Reshaping the interface of a minibinder against a YggU-like protein

The target is a YggU-like protein from the fungal group Pleosporineae, or possibly one domain of it. Its site combines exposed strands with the helices and loops beside them.

Target sequence: MSTPAIRFVAARGPKGQTLATIQLLCHVKPGVSANREGIGSVSDELIQVCVAAQAREGEANKAVREVIADALKVPKSDVDIAKGMKSREKAVAVNLTNTIGTPEEEVE

The starting design is a 94-residue minibinder: SNIEEITIERRSKAGPFINKVDDGIKVNIKDVVRAIKIFIKVIMKLLKKAKKGDKKSDAFKKSLPDATWNVTVKDKKGKTKKYQLSTKEVKKLQ

A model of the two together, with the target as the first chain:
Amino acid sequence: MSTPAIRFVAARGPKGQTLATIQLLCHVKPGVSANREGIGSVSDELIQVCVAAQAREGEANKAVREVIADALKVPKSDVDIAKGMKSREKAVAVNLTNTIGTPEEEVE
Amino acid sequence: SNIEEITIERRSKAGPFINKVDDGIKVNIKDVVRAIKIFIKVIMKLLKKAKKGDKKSDAFKKSLPDATWNVTVKDKKGKTKKYQLSTKEVKKLQ
């Protein structure tokens, strides 16, 4: 096992704010029916993401971003494909800073 | 707080190594616990969306109460300390 599928990083930003990021190792399963789009599995090794889009570069990337954004309740603009733009194995970075806010705001 | 970065992973089998932050890294353990709690919430969101009946996802979810969290804390000077906390320890510490 080299890298865990899920990593959390919290760091101090340039203005002293807290930046929070989730890093996901995703494996894309393309060409599923629309009603089967979504997360297929979660494990220590990878996150399987099922998309209806064909394995075309831009369409799959857009669909993966949408699936992850919906699951984590973050805007699509906060989800980036950091590595593997042309691969079924994609490193996805999710910015949580604006969604979770400060810990006090998220404790509700 | 002199913390520049906290990185959290659930991967390694727990080692015997648990370390407190030395004087060069002023860390309130509550900040580390809070970060782990946020991370667990994210994991639960992903698991909630996983395909119903998926064996890998079910096993992963069942492992969370006994999970060990490898935490690396880095200060502004680049000095690092590493912790291991279990999910049970996180719940005890607030």

Structures and changes in binding are all computed, not measured in the lab. The binder's first strand pairs with the target strand running through F8, A10 and R12. Its first helix lies across target F8, I22 and L72, and the following loop and second helix meet the target from I39 to D44. Each round modifies the best design so far, called the reference, and its substitutions carry forward only if predicted binding improves.

Round 1 tries E9R/L47M. On the binder's first strand, E9 rests against target P4 and R7 and forms a salt bridge with R7, while L47 in the first helix touches target V42. Bearing these substitutions, the binder is predicted to bind about as strongly as before, so the reference stands. R9 keeps only the P4 contact, and M47 still meets V42. The salt bridge appears dispensable, and methionine seems a fair hydrophobic stand-in for leucine.

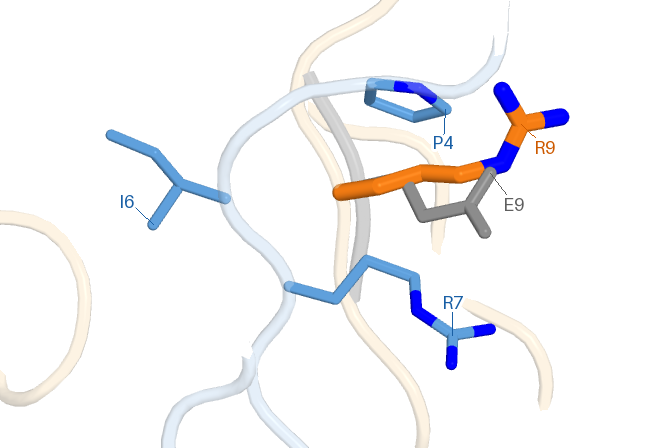
E9R near target P4, I6 and R7, with the old side chain in gray, the new one in orange and target residues in blue. Throughout, dashed lines are the polar contacts of just the one model drawn; the text counts only contacts that most of the models share.

Round 2 tries E4K/F60Y. Binder E4 makes a backbone hydrogen bond with target R12, and F60 in the second helix lies against target V42, S43 and D44. Predicted affinity improves, and this design becomes the reference. Both new residues keep those contacts. Binder K56 now touches target S43, S57 adds a backbone bond with target V42, and I43 reaches target I6, although R10 loses its salt bridge with target D44. Tyrosine may suit this partly polar patch by adding a hydroxyl to the ring, but the gain cannot be assigned to either substitution alone.

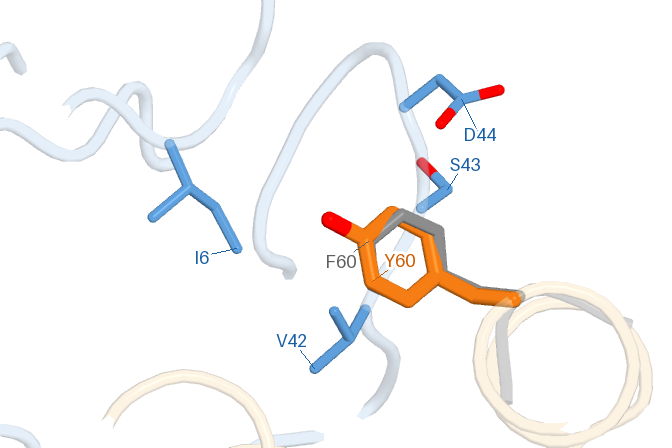
F60Y beside target I6, V42, S43 and D44.

Round 3 tries K56E, reversing the charge of a second-helix residue that leans on target S43. Once E56 is in the sequence, affinity is expected to stay about level, and the reference is kept. Glutamate also touches S43, suggesting that this contact cares little about charge.

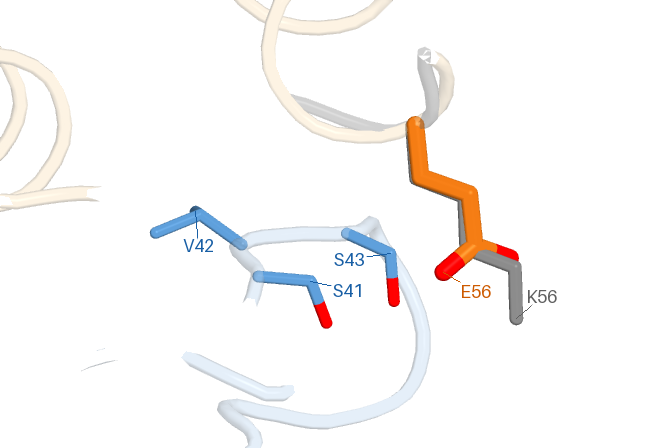
K56E with target S41, V42 and S43.

Round 4 tries I6P/G15S. Binder I6 pairs through its backbone with target A10, whereas G15 sits in a loop with no lasting target contact. With this pair, the binder is predicted to bind far less strongly, and both are dropped. Neither new residue holds a steady contact, and the backbone bond from binder K4 to target R12 disappears, as does the E9 salt bridge. Proline has no amide hydrogen and fits poorly in a strand, making it the likelier cause, though G15S is not tested separately.

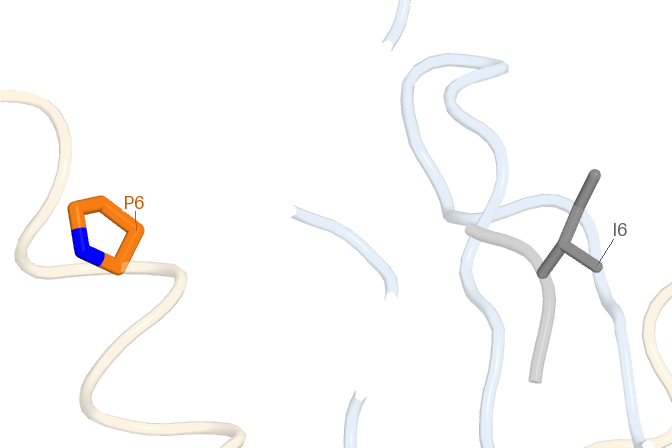
I6P, with the old binder overlaid on the new pose and no target residue near enough to draw.

Round 5 tries I6P/I8V. Both binder isoleucines belong to the paired strand, with I6 bonded to target A10 and I8 both bonded to and resting on target F8. Predicted affinity falls far below that of the reference, which stays. V8 preserves its contacts and P6 manages a backbone bond with A10, yet binder K4 again lets go of target R12. Two large losses sharing proline suggest that it disturbs this end of the strand pairing.

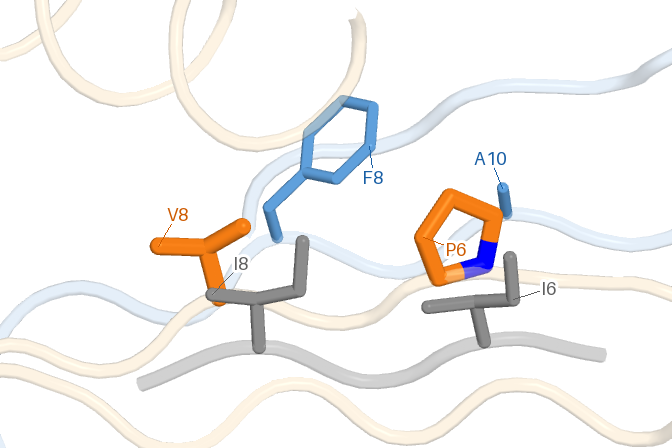
I8V and I6P opposite target F8 and A10.

Round 6 tries R34K in the binder's first helix, where the arginine only grazes target E106. With lysine in place, affinity is expected to be essentially unchanged, so R34 remains. K34 brushes target P103 instead. Exchanging one positive residue for another at the rim probably alters little.

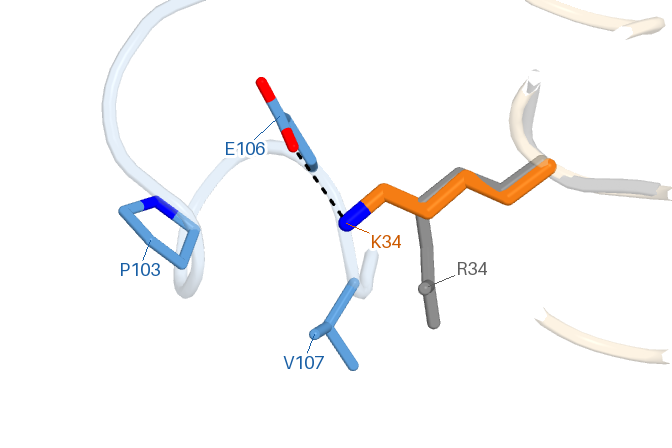
R34K near target P103, E106 and V107.

Round 7 tries A35I/D54S. Binder A35 in the first helix touches target F8, and D54 in the loop touches target S41. The variant is predicted to bind with similar strength and is set aside. I35 contacts F8, but binder I8 and I38 cease to, and S54 only skims target G40 and S41. The larger isoleucine may simply replace packing that its neighbors supplied.

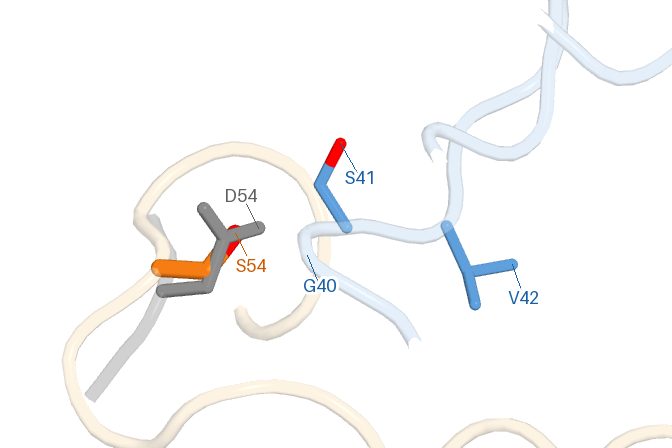
D54S alongside target G40, S41 and V42.

Round 8 tries I6Y/E9S on the binder's strand, where I6 bonds with the backbone of target A10 and E9 touches target P4 and pairs its charge with R7. Predicted affinity holds at the level of the reference, which is retained. Y6 keeps the backbone bond, and S9 touches only P4. Position 6 seems to accept a much larger side chain while the pairing survives, and the salt bridge again looks optional.

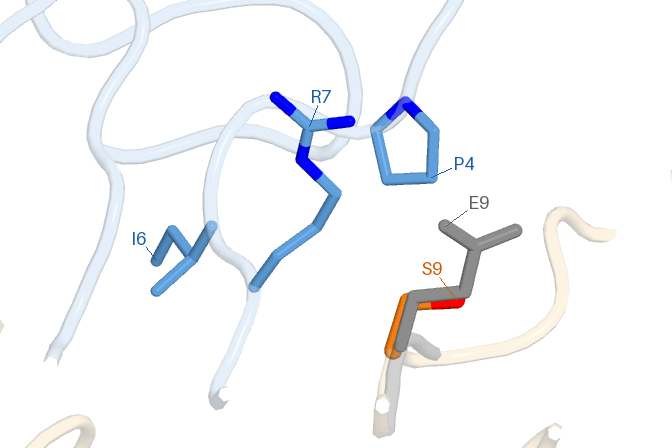
E9S facing target P4, I6 and R7.

Round 9 tries I6V/E9L, replacing the same binder partners of target A10 and of target P4 and R7. Once these are in the sequence, affinity is expected to remain much the same, and neither is adopted. V6 maintains the backbone bond, L9 lies against P4 and R7, and binder T7 also meets R7. Nonpolar contact with the arginine's long chain may offset the missing charge pair, without adding anything more.

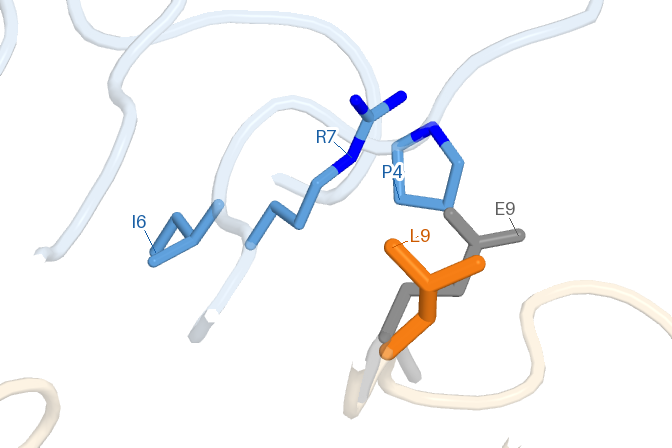
E9L against target P4, I6 and R7.

Round 10 tries L46E/L47K in the binder's first helix. L46 nestles against target I39 and L72, and L47 against target V42. Carrying these substitutions, the binder is predicted to bind far more weakly, and they are discarded. Neither new residue keeps a stable contact, and the binder shifts, with I8 and I38 leaving target F8 and V32 arriving there. Charges are costly to bury against nonpolar side chains, which probably explains the displacement, although the share of each is unknown.

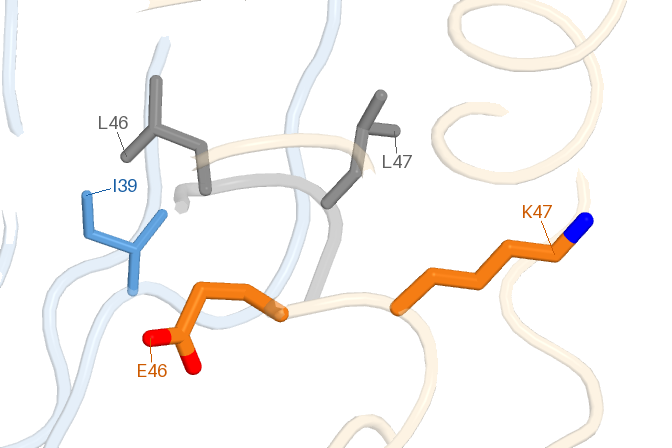
L46E and L47K near target I39, with the old binder superimposed on the new pose.

Round 11 tries I38E/K56Y. Binder I38 in the first helix touches target F8 and I100, and K56 touches target S43. Affinity is retained in the prediction, leaving the reference as it is. E38 keeps I100 but loses F8, while Y56 lightly brushes target S41 through S43. Position 38 may be close enough to the edge for a charged tip to reach water.

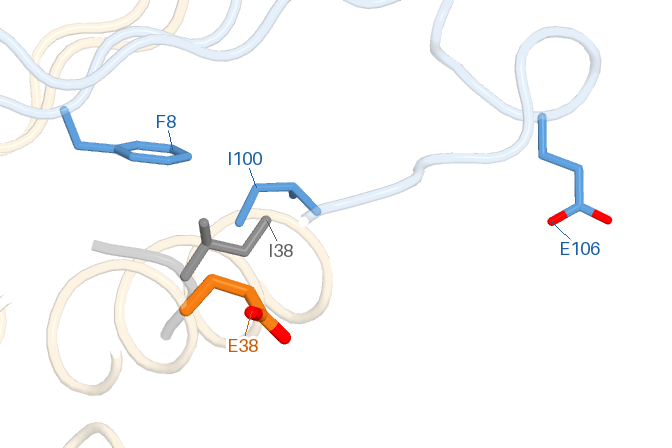
I38E with target F8, I100 and E106.

Round 12 tries I25V/V42L. Binder I25 is a loop residue without a regular target partner, and binder V42 in the first helix contacts target I22 and L72. With both in place, affinity is expected to be about equal, so the reference continues. V25 stays out of the interface. L42 keeps I22 and gives up L72 for target F8 and L96, apparently an even trade within a hydrophobic patch.

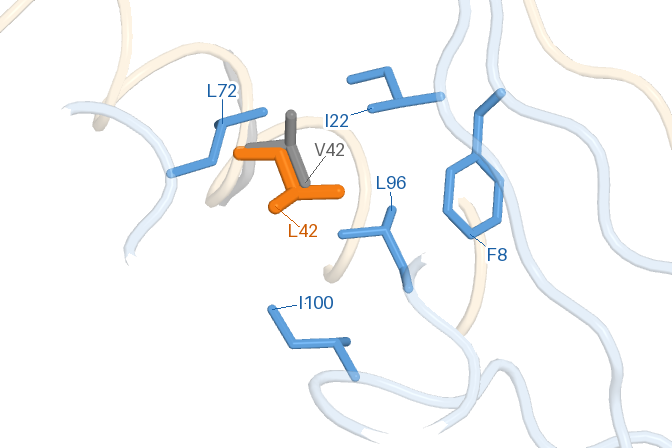
Binder V42L among target F8, I22, L72, L96 and I100.

Round 13 tries A50H in the binder's loop, where alanine makes only glancing contact with target I39 and V42. Bearing histidine, the binder is predicted to bind with unchanged strength, and A50 stays. H50 is just as loosely engaged, now with target I39 and G40, so the ring seems to find room but no useful partner.

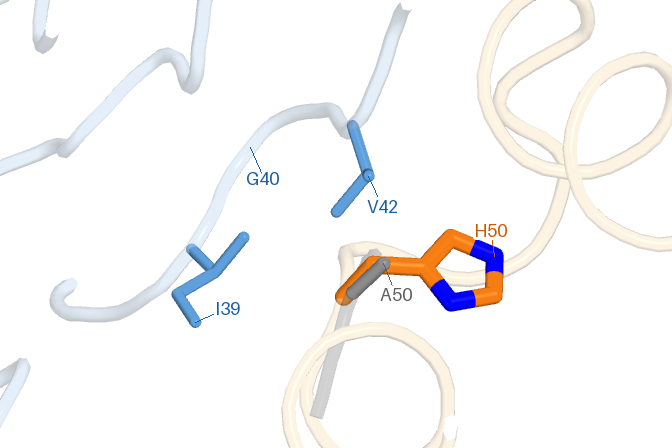
A50H close to target I39, G40 and V42.

Round 14 tries F39M/A50L. Binder F39 in the first helix spans target I6, R7, F8 and I22, while A50 is barely engaged. Predicted affinity matches the reference, which is kept. M39 retains only I6 and R7, but L50 settles against target I39 and S41, and binder K51 moves toward target R36 through G38. Added loop packing may balance the loss of the ring, or both changes may matter little.

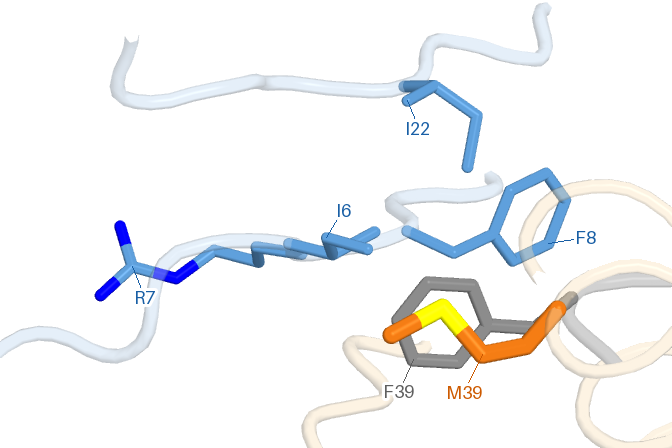
F39M beside target I6, R7, F8 and I22.

Round 15 tries I6L/Y60M. Binder I6 supplies the backbone bond to target A10, and Y60 covers target V42, S43 and D44. Once these substitutions are made, affinity is expected to be lower, and they are not kept. L6 preserves the bond and adds contact with target F8, whereas M60 no longer reaches D44. Binder R10 regains its salt bridge with D44, evidently without making up the loss. Since position 6 has tolerated tyrosine and valine, removal of the ring at 60 is the more plausible cause.

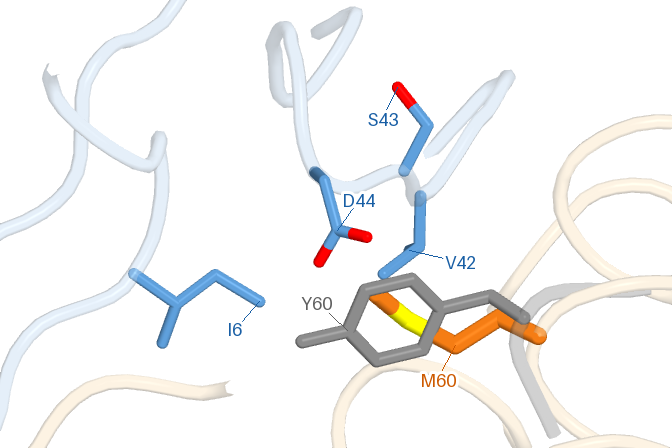
Y60M next to target I6, V42, S43 and D44.

Round 16 tries E5D/Y60F. On the binder's strand, E5 touches target V9 and A11, while Y60 lies over target V42 through D44. This variant is predicted to bind less strongly, so the reference holds. D5 reaches only A11. F60 keeps the tyrosine's contacts and adds target I6, but binder K56 and S57 lose the contacts they gained in round 2. That fits a role for the hydroxyl in seating the second helix, though the shorter D5 could also contribute.

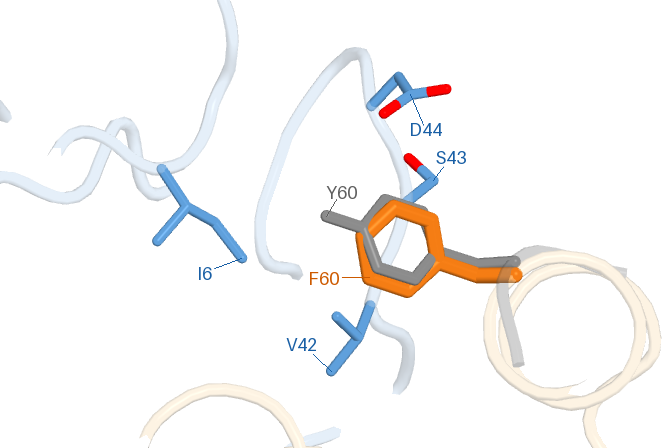
Y60F over target I6, V42, S43 and D44.

Round 17 tries A35Y alone, at the first-helix position where the binder's alanine touches target F8. Predicted affinity rises, and this design is the new reference. Y35 contacts both F8 and target A10, while binder I38 leaves F8. The broad ring probably covers more of the target strand's nonpolar face than alanine does, or than isoleucine does in round 7, where only F8 is reached.

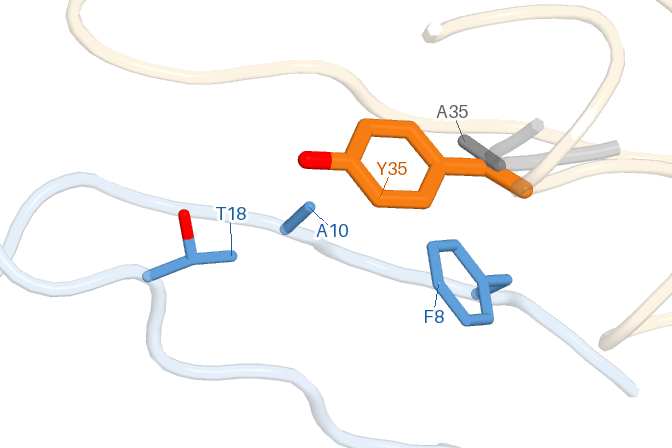
A35Y with target F8, A10 and T18.

Round 18 tries K4E/Y35A, restoring two starting residues. Binder K4 bonds with the backbone of target R12, and Y35 rests on target F8 and A10. With these reversions, affinity is expected to drop, so K4 and Y35 remain. E4 makes the same backbone bond, but A35 loses A10. Undoing round 17 could account for the decline, leaving the value of K4 unresolved.

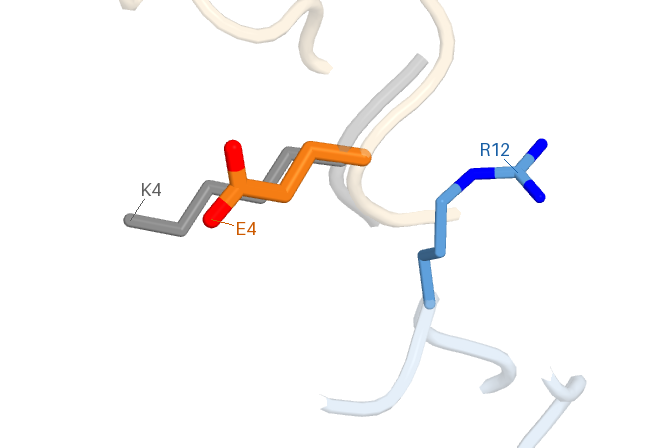
K4E opposite target R12.

Round 19 tries E9K/Y60N. Binder E9 touches target P4 and forms a salt bridge with R7, and Y60 sits against target V42, S43 and D44. Bearing this pair, the binder is predicted to bind far less strongly, and the reference is unchanged. K9 still touches P4 and R7 but cannot form the bridge. N60 exchanges all the ring's packing for a hydrogen bond to the backbone of V42. Because position 9 has accepted even arginine, the small, polar residue at 60 is the likelier problem.

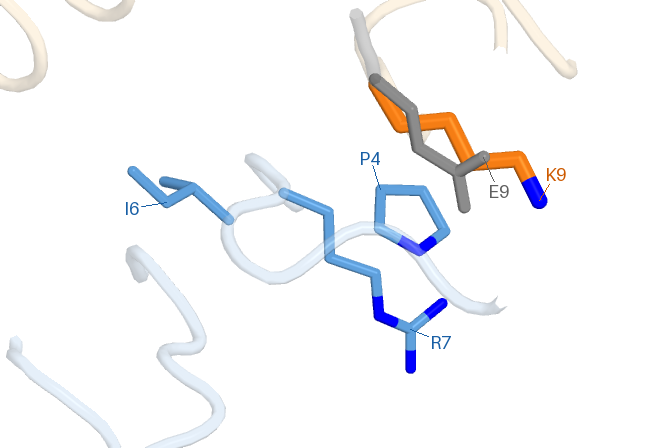
E9K near target P4, I6 and R7.

The best design comes from round 17, carries E4K/A35Y/F60Y, and is predicted to bind far more strongly than the starting design, with a confidently modelled interface.

Final sequence: SNIKEITIERRSKAGPFINKVDDGIKVNIKDVVRYIKIFIKVIMKLLKKAKKGDKKSDAYKKSLPDATWNVTVKDKKGKTKKYQLSTKEVKKLQ

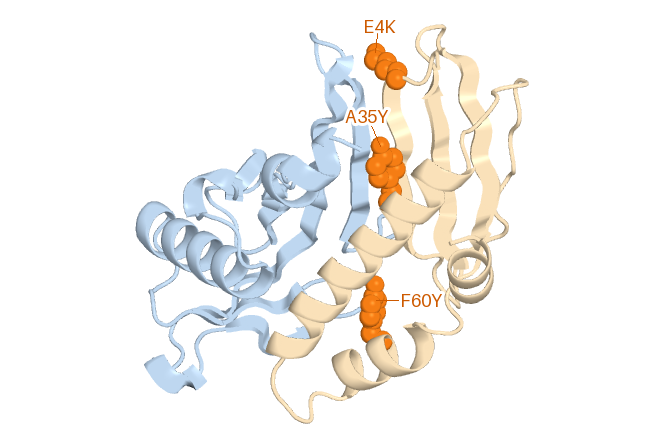
The final complex, with the target in pale blue, the binder in pale orange and side chains that differ from the start as orange spheres.

Against this target, the predictions favor a binder strand whose positions 4, 6 and 8 pair through the backbone with target R12, A10 and F8. Position 6 accepts isoleucine, valine or tyrosine, but proline is best avoided. The first helix should present hydrophobic side chains at 39, 42, 46 and 47 to the surface formed by target I6, F8, I22, I39, V42 and L72. Nonpolar exchanges are tolerated at 39, 42 and 47, whereas charging 46 and 47 together is strongly disfavored.

The predictions also favor two tyrosines. The one at binder position 35, covering target F8 and A10, is the only gain traced to a single substitution. The one at 60 lies over target V42 through D44, and every variant replacing it fares worse, although each carries a second change. Binder positions 9, 34, 38, 50, 54 and 56 appear permissive. Overall, the modelled interface seems to depend more on intact strand pairing and well-placed nonpolar and aromatic surface than on the salt bridges with target R7 and D44.